An arginine with glutamates nearby marks the binding site on the target, an HTH arsR-type domain-containing protein from Bacillota. The binder was an antibody Fv, numbered here sequentially along each chain. All structures and binding effects described were predicted by computation, not measured.

Target sequence: MEVKTDAHKAYMIQKAQLIKAMAHPIRLCVLDELIQNGEKNVSQINDCMGVSQSNLSQHLSKLRDLGIVESTKLGNQIYYRCEREDVIAIVNVIMRGER

Starting design: VH: EVQLVESGGGLVQPGGSLRLSCAASGLILKDQIIRWVRQAPGKGLEWVSLIIGERNIQYADSVKGRFIISRHNSKNILYLQMNSLRAEDTAVYFCARSEAGGALGVWGQGTAVTVSA VL: DIQLTQSPSFLSASVGDRVTITCRASQGIEDYLAWYQQKPGRAPKLLIYAASNLQSGVPSRFSGSGSGTVFTLTISSLQPEDFATYYCQQRILYRITFGQGTKLEIK

A model of the two together, with the target as the first chain:
């Protein structure tokens, strides 16, 4: 498909929205947890920044609504995971500098 | 453009060890969800192992404690170290990359492992 | 783990036939299901992802449907190259599972 000015503009907006969604200490910590330590429900996610499960659930819902994480009801629990390669790559770059 | 090529299969005795390799081109393995999948002769597909990032490593119960998945980032090669091999580990081993949404869109051609006295 | 049961396990059909293969999950998996085709001595080939989306390069005679626990793969007019084994696969967690397979043979 030929890239037009409107399509390029929409692409930049989409990428900026991704970065904006990740630019939060809790959400970045949650993404790293799901990437590095596997799929988890809310109670299994490592305590990021000492927040309540209610607060954590709101951040997870935001990431899911933006298509950054996926959630699946398995039995009576909801499990989250991150499968987007662009997100995985960004988190790897950011966290690799901390190694 | 994107390719996965497995190697290192062969004939090995029960209790032996073998290391499989999966060389990748057209993608960066550390940024992907990569899985090993095997298929015993005349049988179906069985997931074996996965690696995501640095530490997210998971194994099927049938191989846990005996197989070790690892990745050499600068060489862009995935490994499967198989120890304490058993006859039931006889299979063709594939590496496969998950695309967005978890479906396996890129597969290697497989490497055959035979565990026999 | 989520069990996937395919039916039938074995299917005999003629060129030109319409065939349907069913995959049943032991619990709801929404649309997180993929279908693969595998010929002897070859790697599996992705046909359908997200229950109903046709993978690029796959002929339009292949279609998928279903959600929740019951899914179908349909081949509308069977061609000689379609005789193969077909697998369903769920992916609602990082760990995945496959159905036992359906072997489609020439009648």
């Amino acid at each position: 498909m030929e890239v037009k000015t409107d399509a390029h503009k929409a692409y930049m907006i989409q990428k900026a929205q991704l970065i904006k969604a990740m630019a939060h200490p809790i959400r970045l910590c949650v993404l790293d947890e799901l990437i590095q330590n596997g799929e988890k429900n809310v109670s299994q996610i490592n305590d990021c920044m000492g927040v309540s499960q209610s607060n954590l659930s709101q951040h997870l819902s935001k990431l899911r609504d933006l298509g950054i994480v996926e959630s699946t009801k398995l039995g009576n629990q909801i499990y989250y995971r991150c499968e987007r390669e662009d997100v995985i790559a960004i988190v790897n770059v950011i966290m690799r500098g901390e190694r | 453009e994107v390719q996965l090529v497995e190697s290192g299969g062969g004939l090995v005795q029960p209790g032996g060890s073998l290391r499989l390799s999966c060389a990748a081109s057209g993608l960066i393995l550390k940024d992907q969800i990569i899985r090993w999948v095997r298929q015993a002769p005349g049988k179906g597909l069985e997931w074996v192992s996965l690696i995501i990032g640095e530490r997210n490593i998971q194994y099927a119960d049938s191989v846990k404690g005996r197989f070790i998945i690892s990745r050499h980032n600068s060489k862009n090669i995935l490994y499967l170290q198989m120890n304490s091999l058993r006859a039931e580990d006889t299979a063709v081993y594939f590496c496969a990359r998950s695309e967005a949404g978890g479906a396996l869109g890129v597969w290697g051609q497989g490497t055959a492992v035979t565990v026999s006295a | 783990d989520i069990q996937l049961t395919q039916s039938p396990s074995f299917l005999s059909a003629s060129v030109g036939d319409r065939v349907t293969i069913t995959c049943r999950a032991s619990q709801g998996i929404e649309d997180y299901l993929a279908w693969y085709q595998q010929k002897p001595g070859r790697a599996p080939k992705l046909l359908i992802y997200a229950a109903s989306n046709l993978q690029s390069g796959v002929p339009s005679r292949f279609s998928g449907s279903g959600s929740g626990t019951v899914f179908t793969l349909t081949i509308s007019s069977l061609q000689p190259e379609d005789f193969a084994t077909y697998y369903c696969q769920q992916r609602i967690l990082y760990r995945i599972t496959f159905g036992q397979g359906t072997k489609l043979e020439i009648k």

At the outset, light-chain Arg91 lay near that arginine, target Arg81, and formed salt bridges with target Glu70 and Glu83. The heavy chain met the helices bearing target Gln36 and Asn92.

The first variant carried heavy-chain D31N/Q58K. Asp31 had touched target Ala89 and hydrogen-bonded to Asn92, while Gln58 had bonded to target Glu39. The predicted gain was large, and both substitutions were kept. Asn31 preserved its predecessor's contacts, and Lys58 only grazed target Asn37. Making the binder more positive may have suited this acidic site, although neither substitution was tested alone.

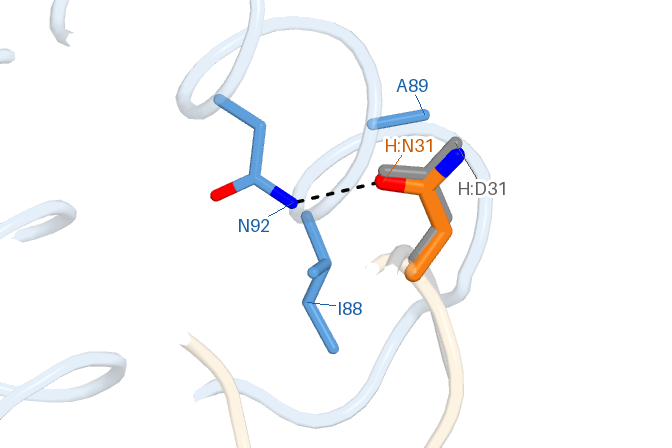
Heavy-chain D31N (old side chain gray, new orange) beside target Ile88, Ala89 and Asn92 (blue). Here and below, any dashes link polar atoms that lie close in one sampled model; the description keeps to bonds found in a majority of the models.

Next came heavy-chain E54I with light-chain Y32F/Y94V. The Glu54 backbone had bonded to target Gln36, and the tyrosines had rested against target Thr72 and Glu39, respectively. This variant greatly underperformed the best design so far in silico. Those contacts survived, but heavy-chain Arg55 lost its backbone bond to target Gln36, a modest change that hardly explains the result.

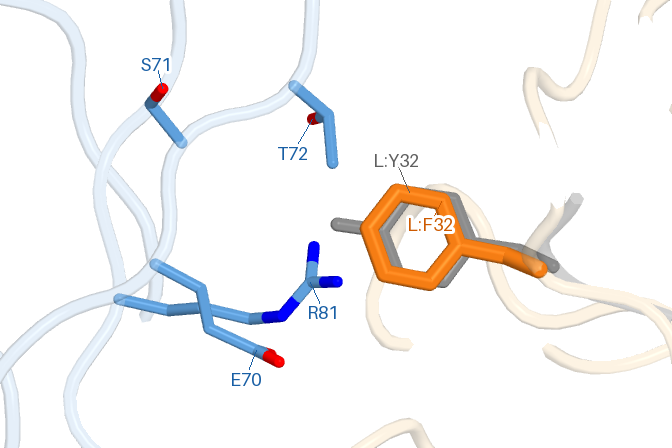
Light-chain Y32F near target Glu70, Thr72 and Arg81.

Heavy-chain K30H was paired with light-chain L93F. Lys30 had contacted target Asn92 and Arg99, and Leu93 had nestled among target Glu39, Leu74 and Tyr79. The pair was predicted to be strongly deleterious. No reliable pose emerged, so crowding by the larger phenylalanine is only a conjecture.

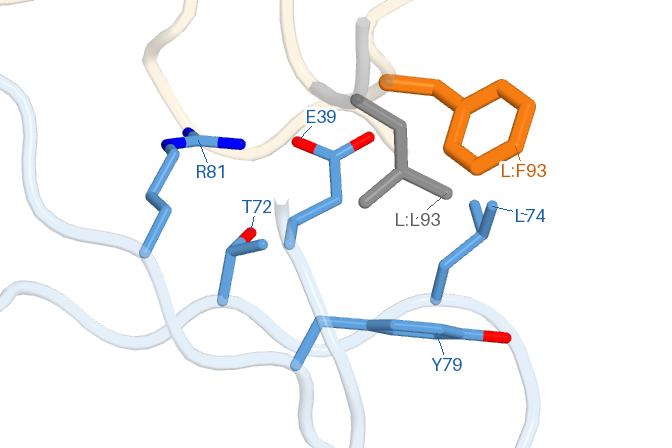
Light-chain L93F, overlaid on the earlier pose, with target Glu39, Leu74 and Tyr79.

Heavy-chain K30L replaced the same lysine, while light-chain R91S replaced an arginine that lay against target Arg81 and paired with Glu83. A large predicted loss followed. The complex could not be modelled with confidence, perhaps because serine cannot supply the salt bridge.

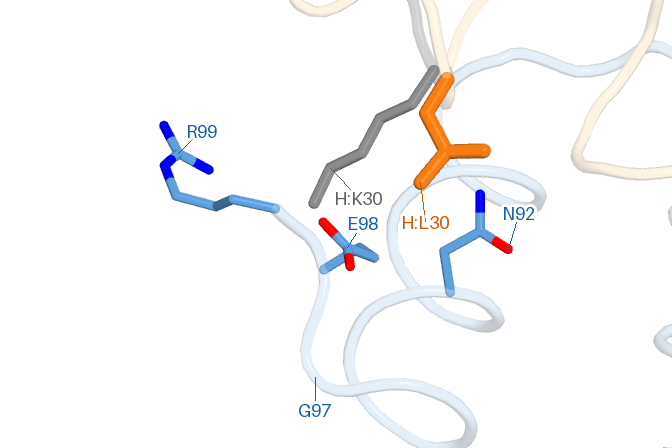
Heavy-chain K30L near target Asn92 and Arg99.

Heavy-chain K30L/E54Y altered two residues whose backbones bonded to target Asn92 and Gln36, respectively. It outperformed in silico and became the best design so far. Both bonds persisted, both new side chains leaned on target Asn92, and Tyr54 also reached target Arg96. Heavy-chain Arg55 gained a salt bridge to target Asp32. Added packing plausibly helped, and the tolerance of Leu30 here implicates R91S in the preceding loss.

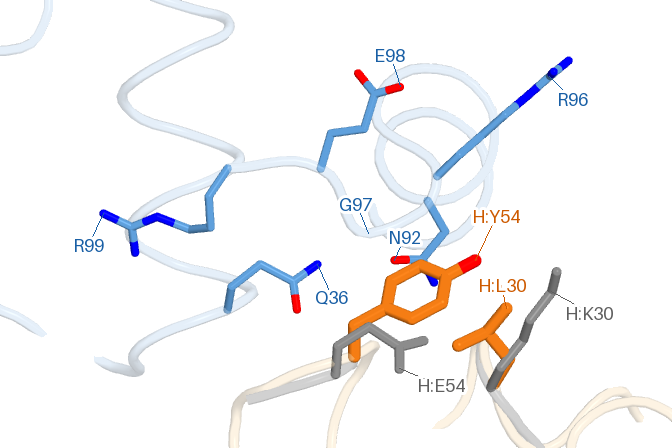
Heavy-chain K30L/E54Y with target Gln36, Asn92 and Arg96.

In light-chain R91A/I92L, the original arginine had bridged target Glu70 and Glu83, and the isoleucine had touched target Thr72, Leu74 and Arg81. The predicted effect was severely deleterious, with no dependable pose. Lost charge pairing was a likely cause, although leucine's different branching could also have mattered.

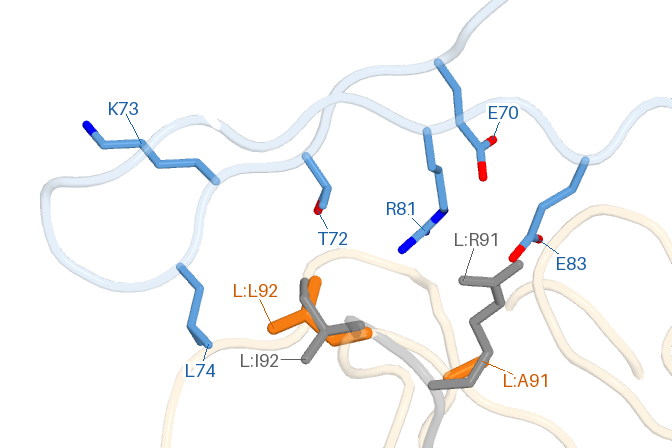
Light-chain R91A/I92L, overlaid on the earlier pose, with target Glu70, Thr72 and Glu83.

Heavy-chain K58Y accompanied light-chain L93E. Lys58 had by now bonded to the backbone of target Asn37, and Leu93 still met target Glu39, Leu74 and Tyr79. The variant underperformed badly in silico, and its placement was uncertain. Glutamate may have been unwelcome in a partly hydrophobic niche beside another acid.

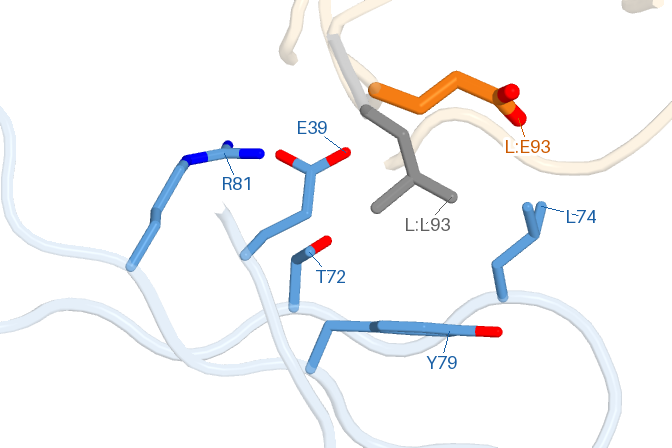
Light-chain L93E, overlaid on the earlier pose, with target Glu39, Leu74 and Tyr79.

Heavy-chain Y54S and light-chain I92R exchanged the tyrosine lying against target Asn92 and Arg96 and the isoleucine covering target Thr72 and Leu74. The result was a large predicted loss without a trustworthy pose. A short polar side chain and a long charged one probably reproduced that packing poorly.

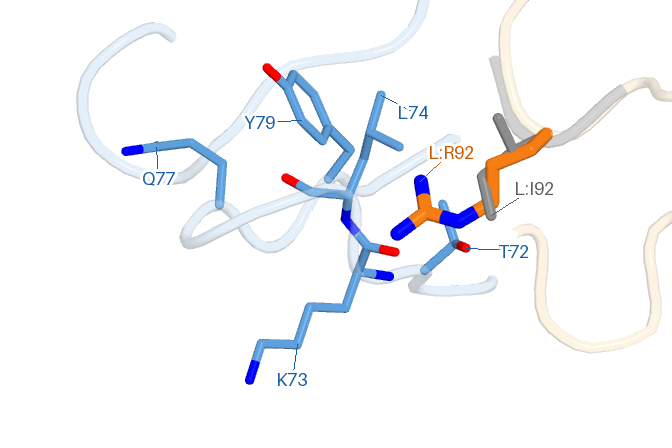
Light-chain I92R, overlaid on the earlier pose, with target Thr72, Lys73 and Leu74.

Heavy-chain Y54M/K58G changed the same tyrosine and the lysine bonded to target Asn37. This was predicted to be strongly deleterious. Met54 kept only the backbone bond to target Gln36, and Gly58 made no lasting contact, suggesting that the ring's packing, the lysine's bond or both were valuable.

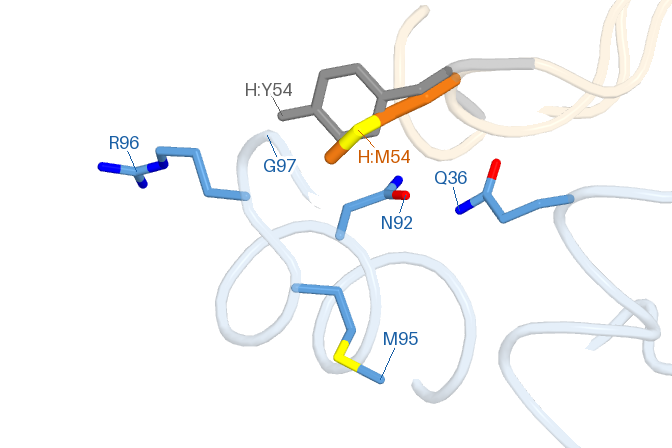
Heavy-chain Y54M near target Gln36, Asn92 and Arg96.

Heavy-chain S98Q/A100G was combined with light-chain Y32W. Of the old residues, only Tyr32 had steadily touched the target, at Thr72. The combination was predicted to be beneficial and was carried forward. Gln98 hydrogen-bonded to target Glu83, Trp32 lay against target Glu70 and bonded to Thr72, and Gly100 remained unengaged. Light-chain Arg91 gained a salt bridge to target Glu39. Glutamine's longer reach and tryptophan's broader ring may both have contributed.

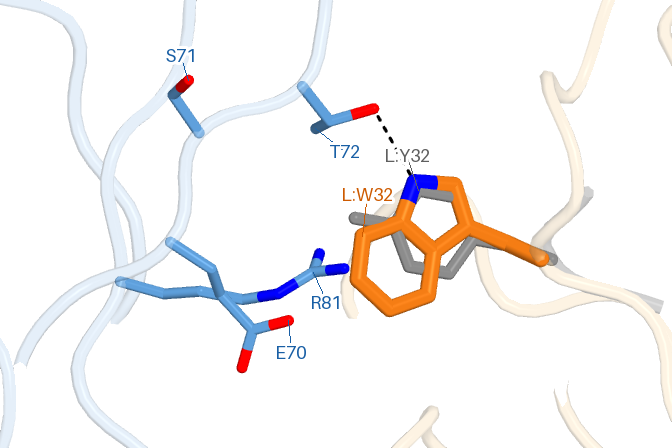
Light-chain Y32W near target Glu70, Thr72 and Arg81.

Heavy-chain I33E/G53I replaced an isoleucine resting on target Glu83 and Ile88 and a glycine that brushed target Gln36 and Asn92. The predicted loss was large, and the binding mode unresolved. Repulsion between the new carboxylate and target Glu83 is one explanation; added bulk at the glycine is another.

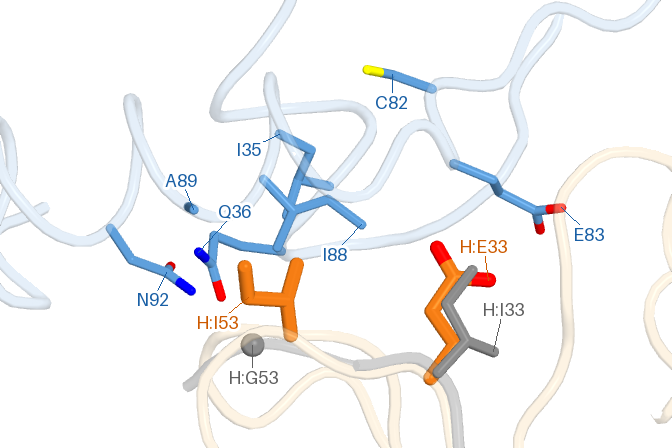
Heavy-chain I33E/G53I, overlaid on the earlier pose, with target Gln36, Glu83 and Ile88.

Light-chain R91A/I92L/Y94S altered the arginine now bridging target Glu39 and Glu83, the isoleucine on target Thr72 and Leu74, and the tyrosine against target Glu39. It greatly underperformed in silico and gave no reliable pose, again consistent with a need for the salt bridges.

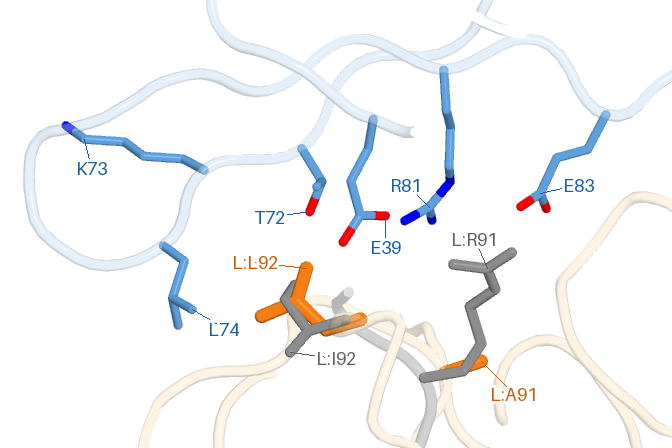
Light-chain R91A/I92L, overlaid on the earlier pose, with target Glu39, Arg81 and Glu83.

Light-chain N53T/R91A/I92L changed that arginine and isoleucine along with an asparagine lacking steady target contact. Another large predicted loss resulted, with the pose undetermined. Keeping light-chain Tyr94 was apparently insufficient to offset the shared substitutions.

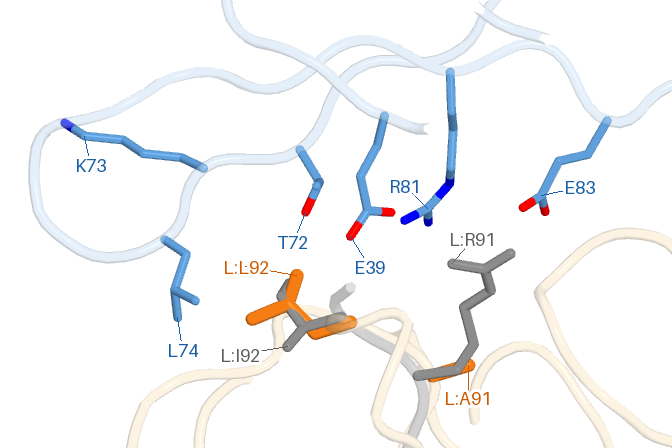
Light-chain R91A/I92L, overlaid on the earlier pose, with target Thr72, Leu74 and Glu83.

In light-chain G28V/E30H/Y94M, Gly28 had skimmed target Leu74, Glu30 had bonded to target Thr72 and the Lys73 backbone, and Tyr94 had contacted target Glu39. The set was predicted to be highly deleterious. Met94 held its contacts, but Val28 made no steady ones and His30 lost both hydrogen bonds. Heavy-chain Arg55 also lost its salt bridge, so weakened polar pairing may have been responsible.

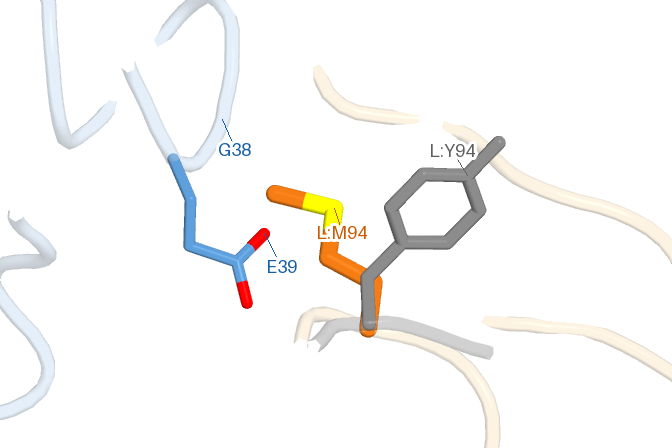
Light-chain Y94M beside target Gly38 and Glu39.

Heavy-chain G53I was joined to light-chain G28K/Y94H. Gly53 had lightly touched target Gln36 and Asn92, Gly28 had grazed target Leu74, and Tyr94 had lain on target Glu39. The variant underperformed by a wide margin in silico. Ile53 added packing and His94 added a bond to target Glu39, while Lys28 found no partner. However, heavy-chain Leu30 and Asn31 lost their bonds to target Asn92, suggesting that the isoleucine displaced more useful contacts.

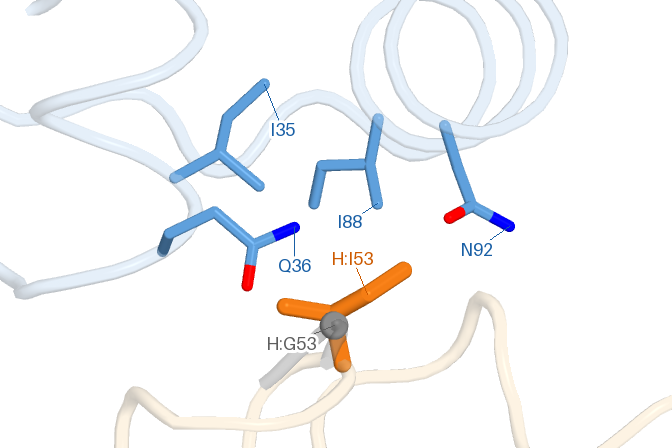
Heavy-chain G53I among target Ile35, Gln36 and Asn92.

The best design overall carried heavy-chain K30L/D31N/E54Y/Q58K/S98Q/A100G and light-chain Y32W. It far outperformed the starting design in silico, with a confidently modelled interface.

Final design: VH: EVQLVESGGGLVQPGGSLRLSCAASGLILLNQIIRWVRQAPGKGLEWVSLIIGYRNIKYADSVKGRFIISRHNSKNILYLQMNSLRAEDTAVYFCARQEGGGALGVWGQGTAVTVSA VL: DIQLTQSPSFLSASVGDRVTITCRASQGIEDWLAWYQQKPGRAPKLLIYAASNLQSGVPSRFSGSGSGTVFTLTISSLQPEDFATYYCQQRILYRITFGQGTKLEIK

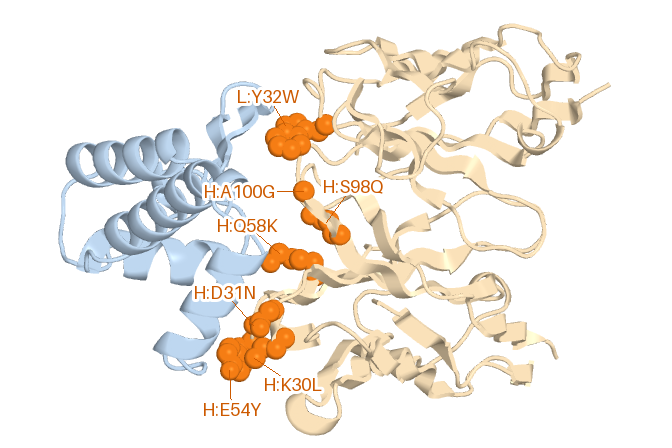
The final complex, with the target pale blue, the binder pale orange and substituted side chains as orange spheres.

For this target, the predictions favor a light chain with arginine at 91 to pair with target glutamates, aliphatic residues at 92 and 93 around target Leu74, and tyrosine at 94. Light-chain Glu30 and Trp32 supply hydrogen bonds to target Thr72. On the heavy chain, they favor Leu30, Asn31 and an aromatic Tyr54 around target Asn92, and a hydrophobic Ile33 against target Ile88. Polar heavy-chain Gln32, Arg55, Asn56, Lys58 and Gln98 complete the bonding network.

Because substitutions came in groups, these individual preferences remain inferences. The predictions argue against removing light-chain Arg91, placing charges at the hydrophobic positions, or adding bulk at heavy-chain Gly53, where new packing can come at the expense of existing hydrogen bonds.